Side-chain edits to an antibody Fv against a bacterial YlxP-like protein

The site on this bacterial YlxP-like protein posed a problem of mixed chemistry. Formed mostly of β-strands, it placed nonpolar side chains among carboxylates and arginines, so a binder had to cover the former while compensating the latter for any water it displaced. All structures and outcomes here were computed rather than measured, so each verdict on binding is a prediction drawn from a modelled interface.

Target sequence: MVIGVLQVRLAIFEAMSLKDKRRVTRSLKDRLARHNVSVAEIDDLDHRQATTLGLAMIANDARFVQGVLMKIVDEIRAYPHASLVDYEIEML

Starting Fv: VH: QVQLVQSGAEVKKPGASVKVSCKAFGYTFTEHFMHWVRQAPGQGLEWVGWIAPDNGYTRYAQKFQGRVTMTRDTSISTAYMELSRLRSDDTAVYYCARSEGERASRFASWGQGTMVTVSS VL: DIQMTQSPSSVSASVGDRVTIACQASQYIRKRVNWYQQRPGKAPQLLIYAAYKLHSGVPSRFSGSGSGTDFTLTINSLQPEDFATYYCQQHRSFPFTFGGGTKLEIK

This is the structural model for those sequences.
Amino acid sequence: MVIGVLQVRLAIFEAMSLKDKRRVTRSLKDRLARHNVSVAEIDDLDHRQATTLGLAMIANDARFVQGVLMKIVDEIRAYPHASLVDYEIEML
Amino acid sequence: QVQLVQSGAEVKKPGASVKVSCKAFGYTFTEHFMHWVRQAPGQGLEWVGWIAPDNGYTRYAQKFQGRVTMTRDTSISTAYMELSRLRSDDTAVYYCARSEGERASRFASWGQGTMVTVSS
Amino acid sequence: DIQMTQSPSSVSASVGDRVTIACQASQYIRKRVNWYQQRPGKAPQLLIYAAYKLHSGVPSRFSGSGSGTDFTLTINSLQPEDFATYYCQQHRSFPFTFGGGTKLEIK
Repeated sequence: MVIGVLQVRLAIFEAMSLKDKRRVTRSLKDRLARHNVSVAEIDDLDHRQATTLGLAMIANDARFVQGVLMKIVDEIRAYPHASLVDYEIEML
Repeated sequence: QVQLVQSGAEVKKPGASVKVSCKAFGYTFTEHFMHWVRQAPGQGLEWVGWIAPDNGYTRYAQKFQGRVTMTRDTSISTAYMELSRLRSDDTAVYYCARSEGERASRFASWGQGTMVTVSS
Repeated sequence: DIQMTQSPSSVSASVGDRVTIACQASQYIRKRVNWYQQRPGKAPQLLIYAAYKLHSGVPSRFSGSGSGTDFTLTINSLQPEDFATYYCQQHRSFPFTFGGGTKLEIK
């Protein structure tokens, strides 16, 4: 059993309120739900223009998990309503 | 090849403000976050905050919120940190440090530091 | 805020010695730790990121380990240029925070 985790920090420059930020966060989480991963906001919950997402995946092959998590990073890069600030992938 | 050159030492009285500059060389200024880190004499390192030079997005450590302003001028590849309402415990060396792209947590390149002395 | 506690605060050692420096986080941070070296009168320099990965150009005598809350920096076969102060830094949560430093002095 292999567990991979991804931490992603995002800036939401156009958000004018916490409500605006949460709309963007929800939209992004809905897009990422198409992957077989667990996703949650893990920090910056009350920050108006920032969020930190944590993602986790369980599978039987570490290269496969790392590949899926990198594909998710690419999808986040392409998301037009948030900017990727930082990410880290860790295999448990 | 990456070089960060900071402005010279400053001596200030309590209640004043200081503005430190950091001019960047050898890379595309707008592609990397700029951090500010300070070090009081004989003490450890303290993160003050960061700026994204492309759009001016900033984030400050809570203890500096309301007293610090970070700005940049992209036409001259220069970042600035202004600290207001100075007090003696703000006496420190202030460093700018660049992170790398989407690895904003790694302070890979540092300026030489700017000593700010706050005394009566 | 996540506190990073370094020990020892200072250590005396000789050229050729092996030194281990510890860093403990107040919360679980997995491997979100960097290590920096600061020579006297100089700015810090990045040594290690992700708890164990060497930054480009860093000699292989430096190594890092740990996960969760407890981390170590090890210097094998100390060289004269290694006498400096070492800092750990967490990047799990804002604000980023540093350990208090460990000063490595020549015996």

The prefixes H: and L: mark the binder's heavy and light chains, and residues without a prefix belong to the target. Numbering is sequential along each chain. Each round began from the best design so far, the incumbent, and was compared with it.

Round 1. H:Glu102Asp, L:His91Tyr and L:Arg92Lys were made together. In CDR-H3, H:Glu102 had formed a salt bridge with Arg77, rested against Leu84 and Tyr87, and shared a backbone hydrogen bond with Tyr87. Both CDR-L3 residues had bonded to Arg9 through their backbones, and L:His91 also contacted Glu88. The result was a looser predicted binder and was discarded. No reliable pose emerged, and the loss could not be assigned to any one edit.

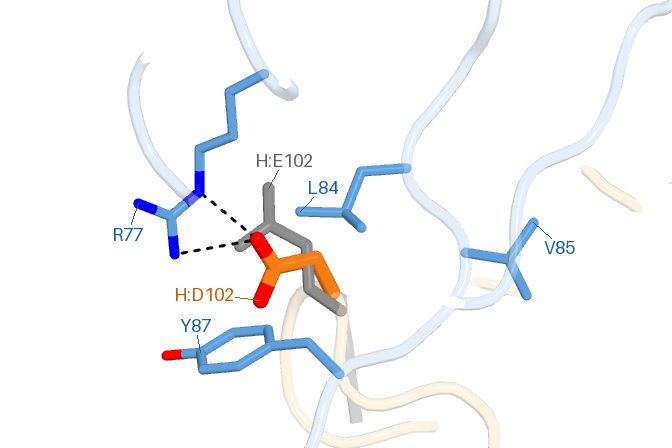
H:Glu102Asp near Arg77, Leu84 and Tyr87, with the old side chain in gray, the new one in orange and target residues in blue. In every panel, a dashed line is a polar contact in that particular model; only those that persist from model to model count as bonds in the text.

Round 2. H:Tyr57Val replaced a CDR-H2 ring that lay against Ala11, Phe13 and Gln49. Predicted affinity after this edit was greatly reduced, and tyrosine stayed. The variant could not be placed with confidence, but a short, branched side chain plausibly failed to span the patch that the ring had covered.

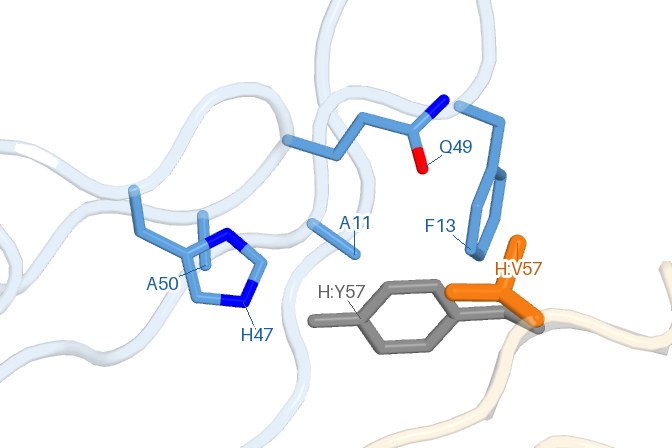
H:Tyr57Val, laid onto the earlier design's pose, near Ala11, Phe13 and Gln49.

Round 3. H:Gly101Arg added a long, cationic side chain at a CDR-H3 position that had only grazed Val85. With it installed, the design proved a superior binder in the model and became the incumbent. The arginine merely brushed Leu84 and Val85, but H:Glu102 gained a backbone hydrogen bond with Val85 and H:Ala104 settled against Asp86, while H:Arg103 lost its packing on Tyr87 and its bond to that residue's backbone. The benefit was probably indirect, with the loop reshaping once its flexible glycine was gone.

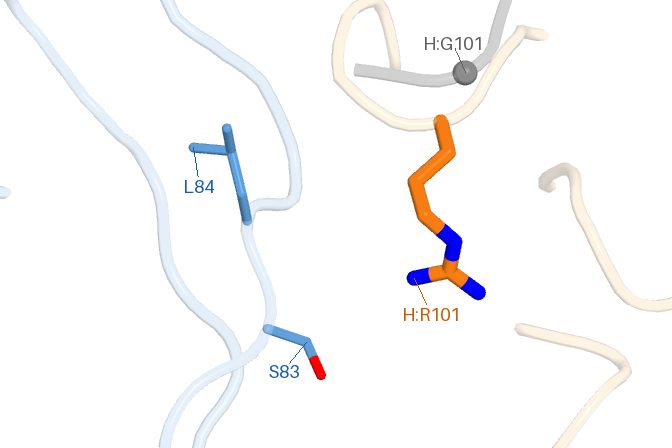
H:Gly101Arg near Ser83 and Leu84.

Round 4. H:Tyr57Asp exchanged a ring for a carboxylate. In the incumbent, the tyrosine contacted Ala11, Phe13 and Gln49 and bonded to the Gln49 backbone. The edit was predicted to be detrimental to binding and was dropped. Aspartate kept only a marginal contact with Phe13, suggesting that a short, charged group covered this largely nonpolar patch poorly.

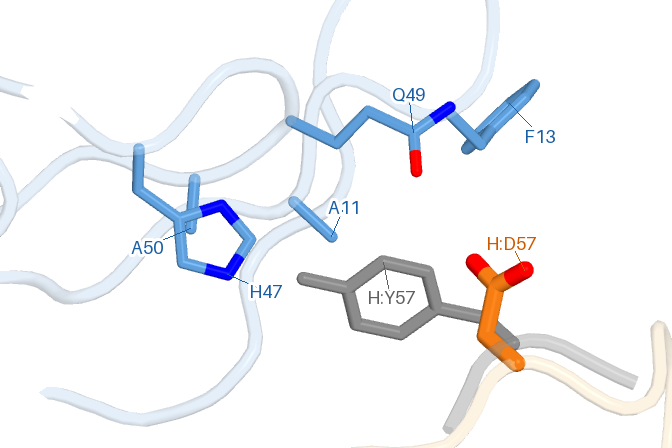
H:Tyr57Asp beside Ala11, Phe13 and Gln49.

Round 5. H:Glu102Asp, H:Arg103Gly and L:Arg92Leu were combined. H:Glu102 had engaged Arg77, Leu84, Val85 and Tyr87, H:Arg103 had skimmed Val85 and Asp86, and L:Arg92 had a backbone bond to Arg9 and a salt bridge with Asp43. With these edits the Fv was expected to bind far worse, and none was kept. No dependable pose was obtained. Leucine could not have preserved the salt bridge, but its share of the loss was unknown.

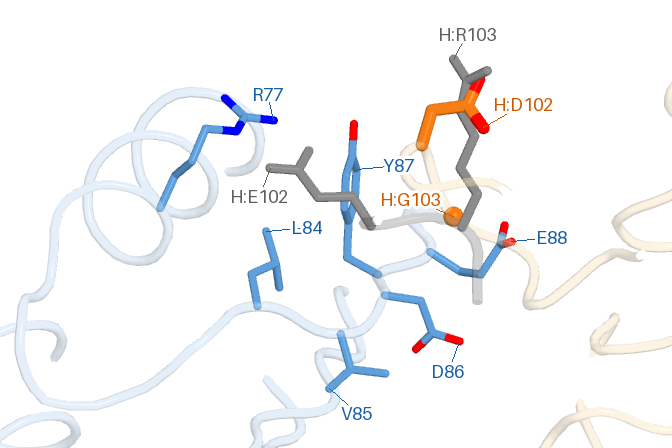
H:Glu102Asp and H:Arg103Gly, laid onto the earlier design's pose, near Arg77 and Leu84 through Glu88.

Round 6. H:Arg103Gly was made alone, removing an arginine in only light contact with Val85 and Asp86. Given this edit, the model expected greatly diminished binding, and the incumbent stood. The variant's pose was uncertain, and the sparse contacts of the arginine did not explain so large a loss. Glycine may have left this version of the loop too flexible.

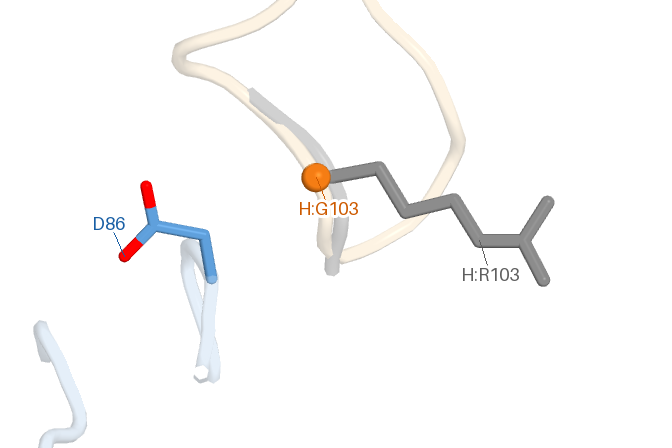
H:Arg103Gly near Asp86.

Round 7. H:Asn55Ile made a CDR-H2 residue lying against Phe13 nonpolar. The resulting Fv was predicted to bind about as tightly as the incumbent, which was retained. Isoleucine met Phe13 as asparagine had, so added hydrophobicity apparently offered little here.

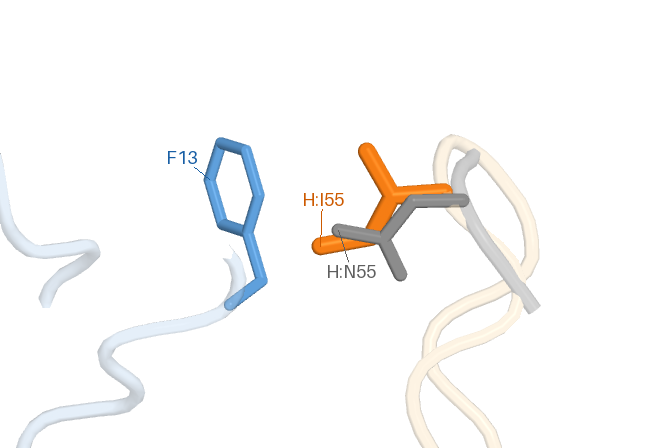
H:Asn55Ile beside Phe13.

Round 8. H:Phe33Ala, H:Ser105Thr and L:Phe94Tyr altered CDR-H1, CDR-H3 and CDR-L3, respectively. H:Phe33 had rested on Val85 and L:Phe94 on Arg9, while H:Ser105 grazed Arg9 and Asp86. Computed affinity after these edits was sharply reduced, and they were discarded. The alanine held no stable contact, the tyrosine scarcely reached Arg9, and the threonine remained peripheral. H:Tyr57 lost Gln49 and H:Glu102 lost its bond to Val85, although H:Arg103 regained Tyr87. Weaker aromatic packing was a likely contributor, but no edit was isolated.

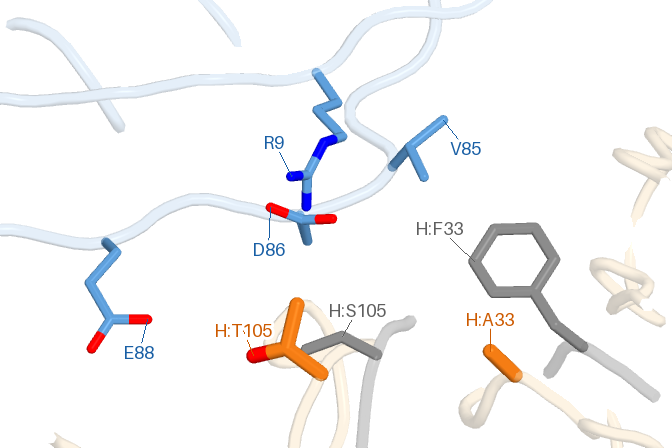
H:Ser105Thr and H:Phe33Ala with Arg9, Val85, Asp86 and Glu88.

Round 9. H:Glu102Val replaced the glutamate that paired with Arg77, lay against Leu84 and Tyr87, and made backbone bonds with Val85 and Tyr87. With valine installed, the Fv was modelled as a far inferior binder and was set aside. No trustworthy pose resulted, but valine cannot form a salt bridge, and leaving Arg77 without its partner was the probable cost.

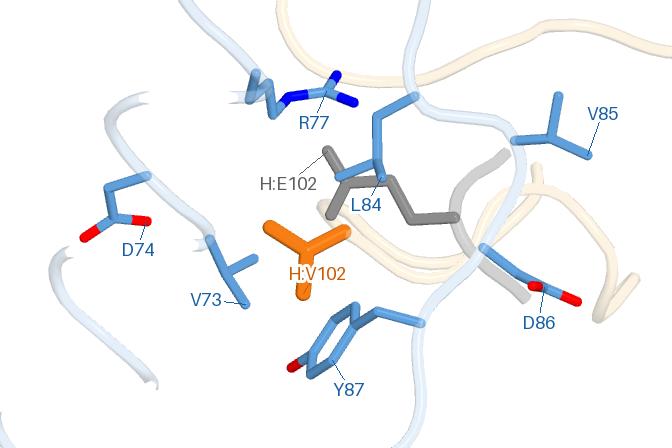
H:Glu102Val near Arg77, Leu84, Val85 and Tyr87.

Round 10. L:Ala50Lys put a positive charge at a CDR-L2 position in faint contact with Glu88. It was predicted to be roughly neutral for binding and was not adopted. The lysine bonded to the Ile89 backbone without forming a salt bridge, and L:Lys31 lost contact with Glu90. Gain and loss may have cancelled.

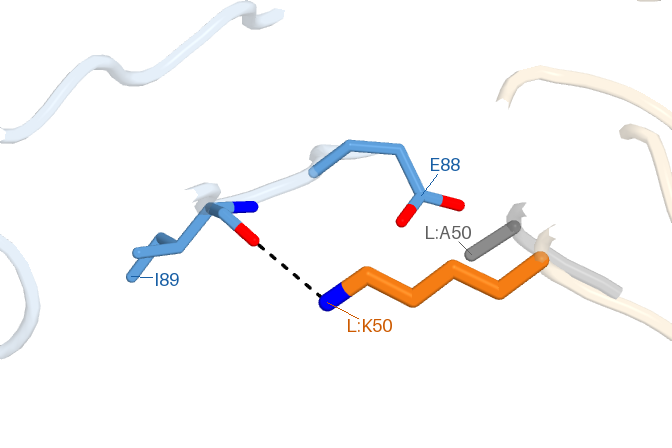
L:Ala50Lys near Glu88 and Ile89.

Round 11. H:Glu102Asp, now alone, shortened by one methylene the residue that engaged Arg77, Leu84, Val85 and Tyr87. So edited, the Fv was expected to bind worse, and glutamate stayed. Aspartate preserved the salt bridge, the contacts with Leu84 and Tyr87 and the backbone bond to Tyr87. However, packing on Arg77 and the bond to Val85 disappeared, and H:Ala104 came away from Asp86. Charge alone seemed insufficient, as the shorter reach probably pulled the loop out of position.

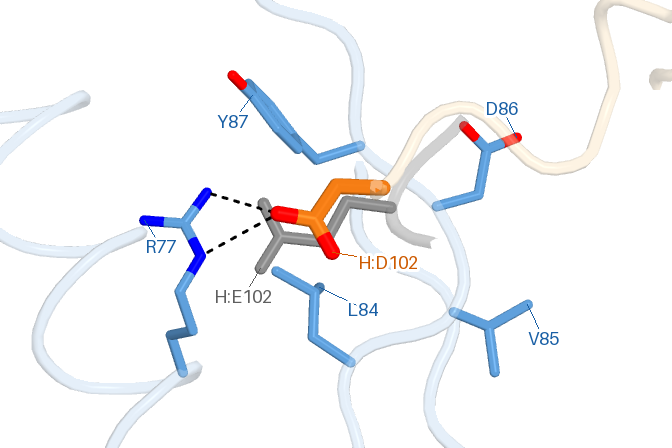
H:Glu102Asp with Arg77 and Leu84 through Tyr87.

Round 12. H:Ser99Gln, H:Arg103Gly and H:Ala104Val were made together in CDR-H3. H:Ser99 had no persistent target contact, H:Arg103 skimmed Val85 and Asp86, and H:Ala104 sat against both. Given these edits, the model expected greatly improved binding, and all three entered the incumbent. The pose shifted. H:Gln99 bonded to the Val85 backbone, H:Gly103 and H:Val104 both made backbone-to-backbone hydrogen bonds with Tyr87, and the valine lay against Glu88. H:Asn55 traded Phe13 for a bond to Ser83, and H:Arg101 met Arg77 despite their like charges. H:Trp50 left Val85, and H:Tyr57 lost its bond to the Gln49 backbone. Closer pairing with the target strand probably drove the gain. Since H:Arg103Gly alone had fared badly, its value appeared to depend on one or both accompanying edits.

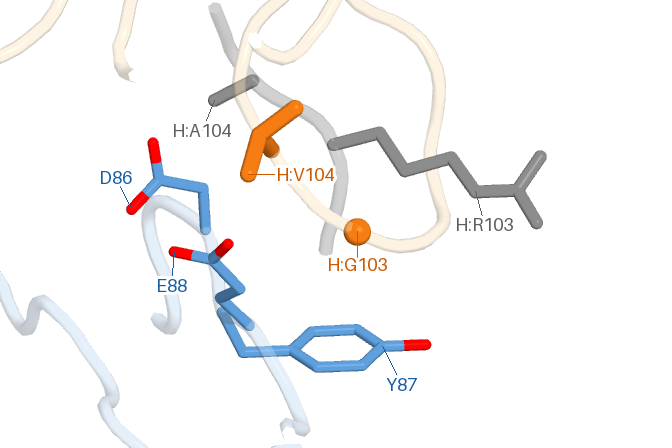
H:Ala104Val and H:Arg103Gly near Asp86, Tyr87 and Glu88, with the old binder laid onto the new pose.

Round 13. H:Gly103Arg restored arginine where glycine now paired with the Tyr87 backbone. The result was a far looser predicted binder, and glycine was kept. Arginine only brushed Asp86 and Tyr87, without the backbone bond. H:Arg101 left Arg77 and H:Glu102 lost a hydrogen bond to Tyr87, although H:Trp50 regained Val85 and H:Arg59 paired with Asp44. The remodelled loop apparently needed the small size or backbone freedom of glycine to approach the strand.

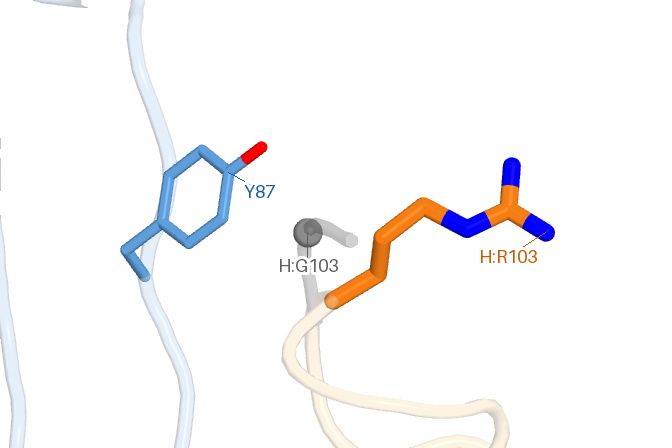
H:Gly103Arg beside Tyr87.

Round 14. H:Gly103Tyr placed an aromatic ring on the same backbone partner of Tyr87. Modelled affinity after the edit fell steeply, and the incumbent stood. The new tyrosine contacted Tyr87 and Glu88 but lacked the backbone bond. H:Glu102 exchanged its side-chain bond to Tyr87 for a backbone one, and H:Arg101 no longer rested on Arg77. As with arginine, bulk here seemed to disrupt strand pairing, and added packing did not compensate.

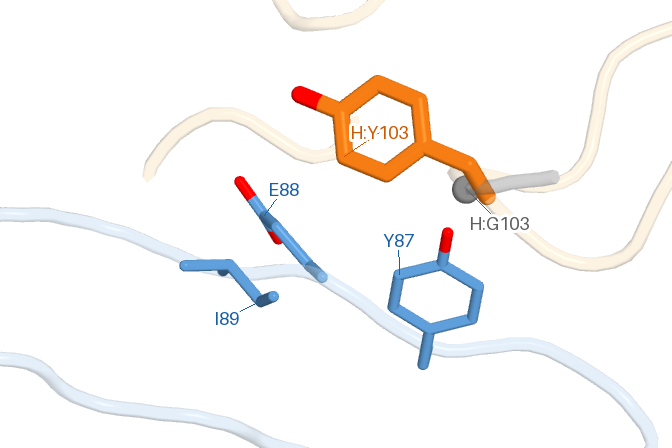
H:Gly103Tyr near Tyr87, Glu88 and Ile89.

Round 15. L:Phe96Glu introduced an acid at a CDR-L3 position that only just reached Arg9. It was predicted to be strongly detrimental to binding and was rejected. The glutamate did form a salt bridge with Arg9, but the backbone bond from L:Arg92 to Arg9 and the bond from H:Ser105 to Asp86 were lost. The ion pair probably could not repay these losses and the cost of desolvating a carboxylate, and the ring may also have supported neighbouring loops.

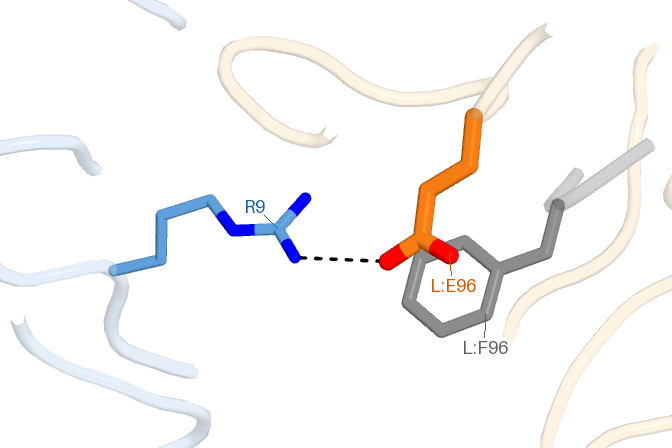
L:Phe96Glu near Arg9.

Round 16. H:Tyr57Phe removed the hydroxyl from a residue that lay against Ala11 and Phe13 and hydrogen-bonded to Gln49. The edit was predicted to be beneficial for binding and was carried forward. Phenylalanine kept both nonpolar contacts and gave up the hydrogen bond. Together with the valine and aspartate variants, this suggested that the ring was what mattered. The hydroxyl may have cost more to desolvate than its bond returned.

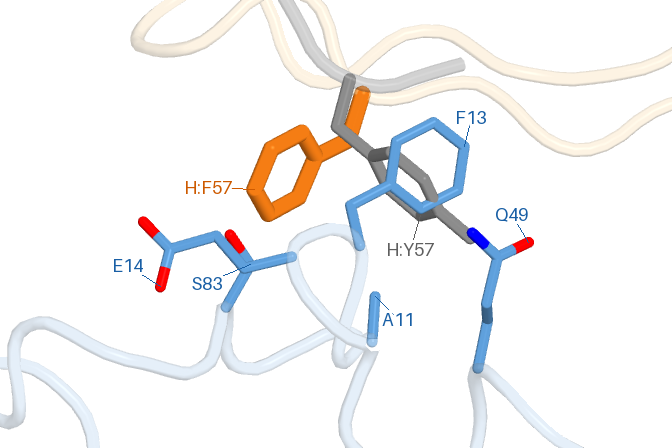
H:Tyr57Phe with Ala11, Phe13 and Gln49.

The best design carried H:Tyr57Phe, H:Ser99Gln, H:Gly101Arg, H:Arg103Gly and H:Ala104Val, with the light chain unchanged. Its interface was modelled with confidence, and it was predicted to bind far better than the starting Fv.

Final Fv: VH: QVQLVQSGAEVKKPGASVKVSCKAFGYTFTEHFMHWVRQAPGQGLEWVGWIAPDNGFTRYAQKFQGRVTMTRDTSISTAYMELSRLRSDDTAVYYCARQEREGVSRFASWGQGTMVTVSS VL: DIQMTQSPSSVSASVGDRVTIACQASQYIRKRVNWYQQRPGKAPQLLIYAAYKLHSGVPSRFSGSGSGTDFTLTINSLQPEDFATYYCQQHRSFPFTFGGGTKLEIK

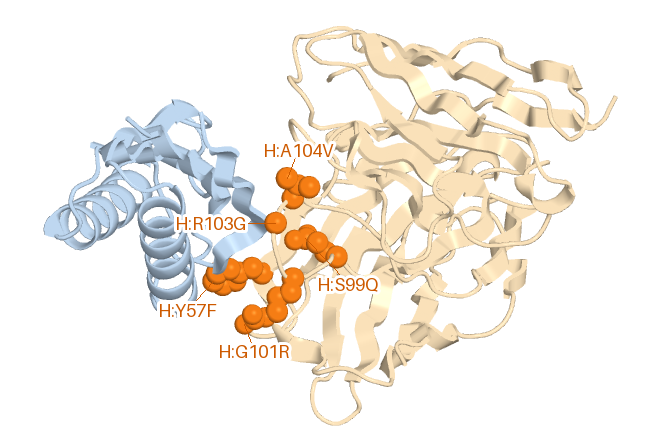
The whole final complex, with the target in pale blue, the binder in pale orange and side chains that differ from the start as orange spheres.

The predictions favored a binder whose CDR-H3 ran closely along the target strand from Val85 to Glu88. H:Gln99 reached the Val85 backbone, H:Gly103 and H:Val104 paired with Tyr87, and H:Ser105 bonded to Asp86. Glycine at H:103 was favored only in the loop that also carried H:Gln99 and H:Val104. Arginine was preferred to glycine at H:101, and H:102 called for both the charge and the length of glutamate opposite Arg77.

Around that loop, the favored interface used aromatic rings to cover nonpolar surface, with H:Phe57 on Ala11 and Phe13, and H:Phe33, H:Trp50 and L:Phe94 around Val85. Light-chain arginines at L:30, L:32 and L:92 met the acids Glu88, Glu90 and Asp43, while the CDR-L3 backbone held Arg9. Of these surrounding positions, only H:57 was edited in isolation. The predictions argued against short side chains at H:57, a shorter or uncharged residue at H:102, bulk at H:103 in the remodelled loop, and trading the L:Phe96 ring for an acid, even one that gained a salt bridge.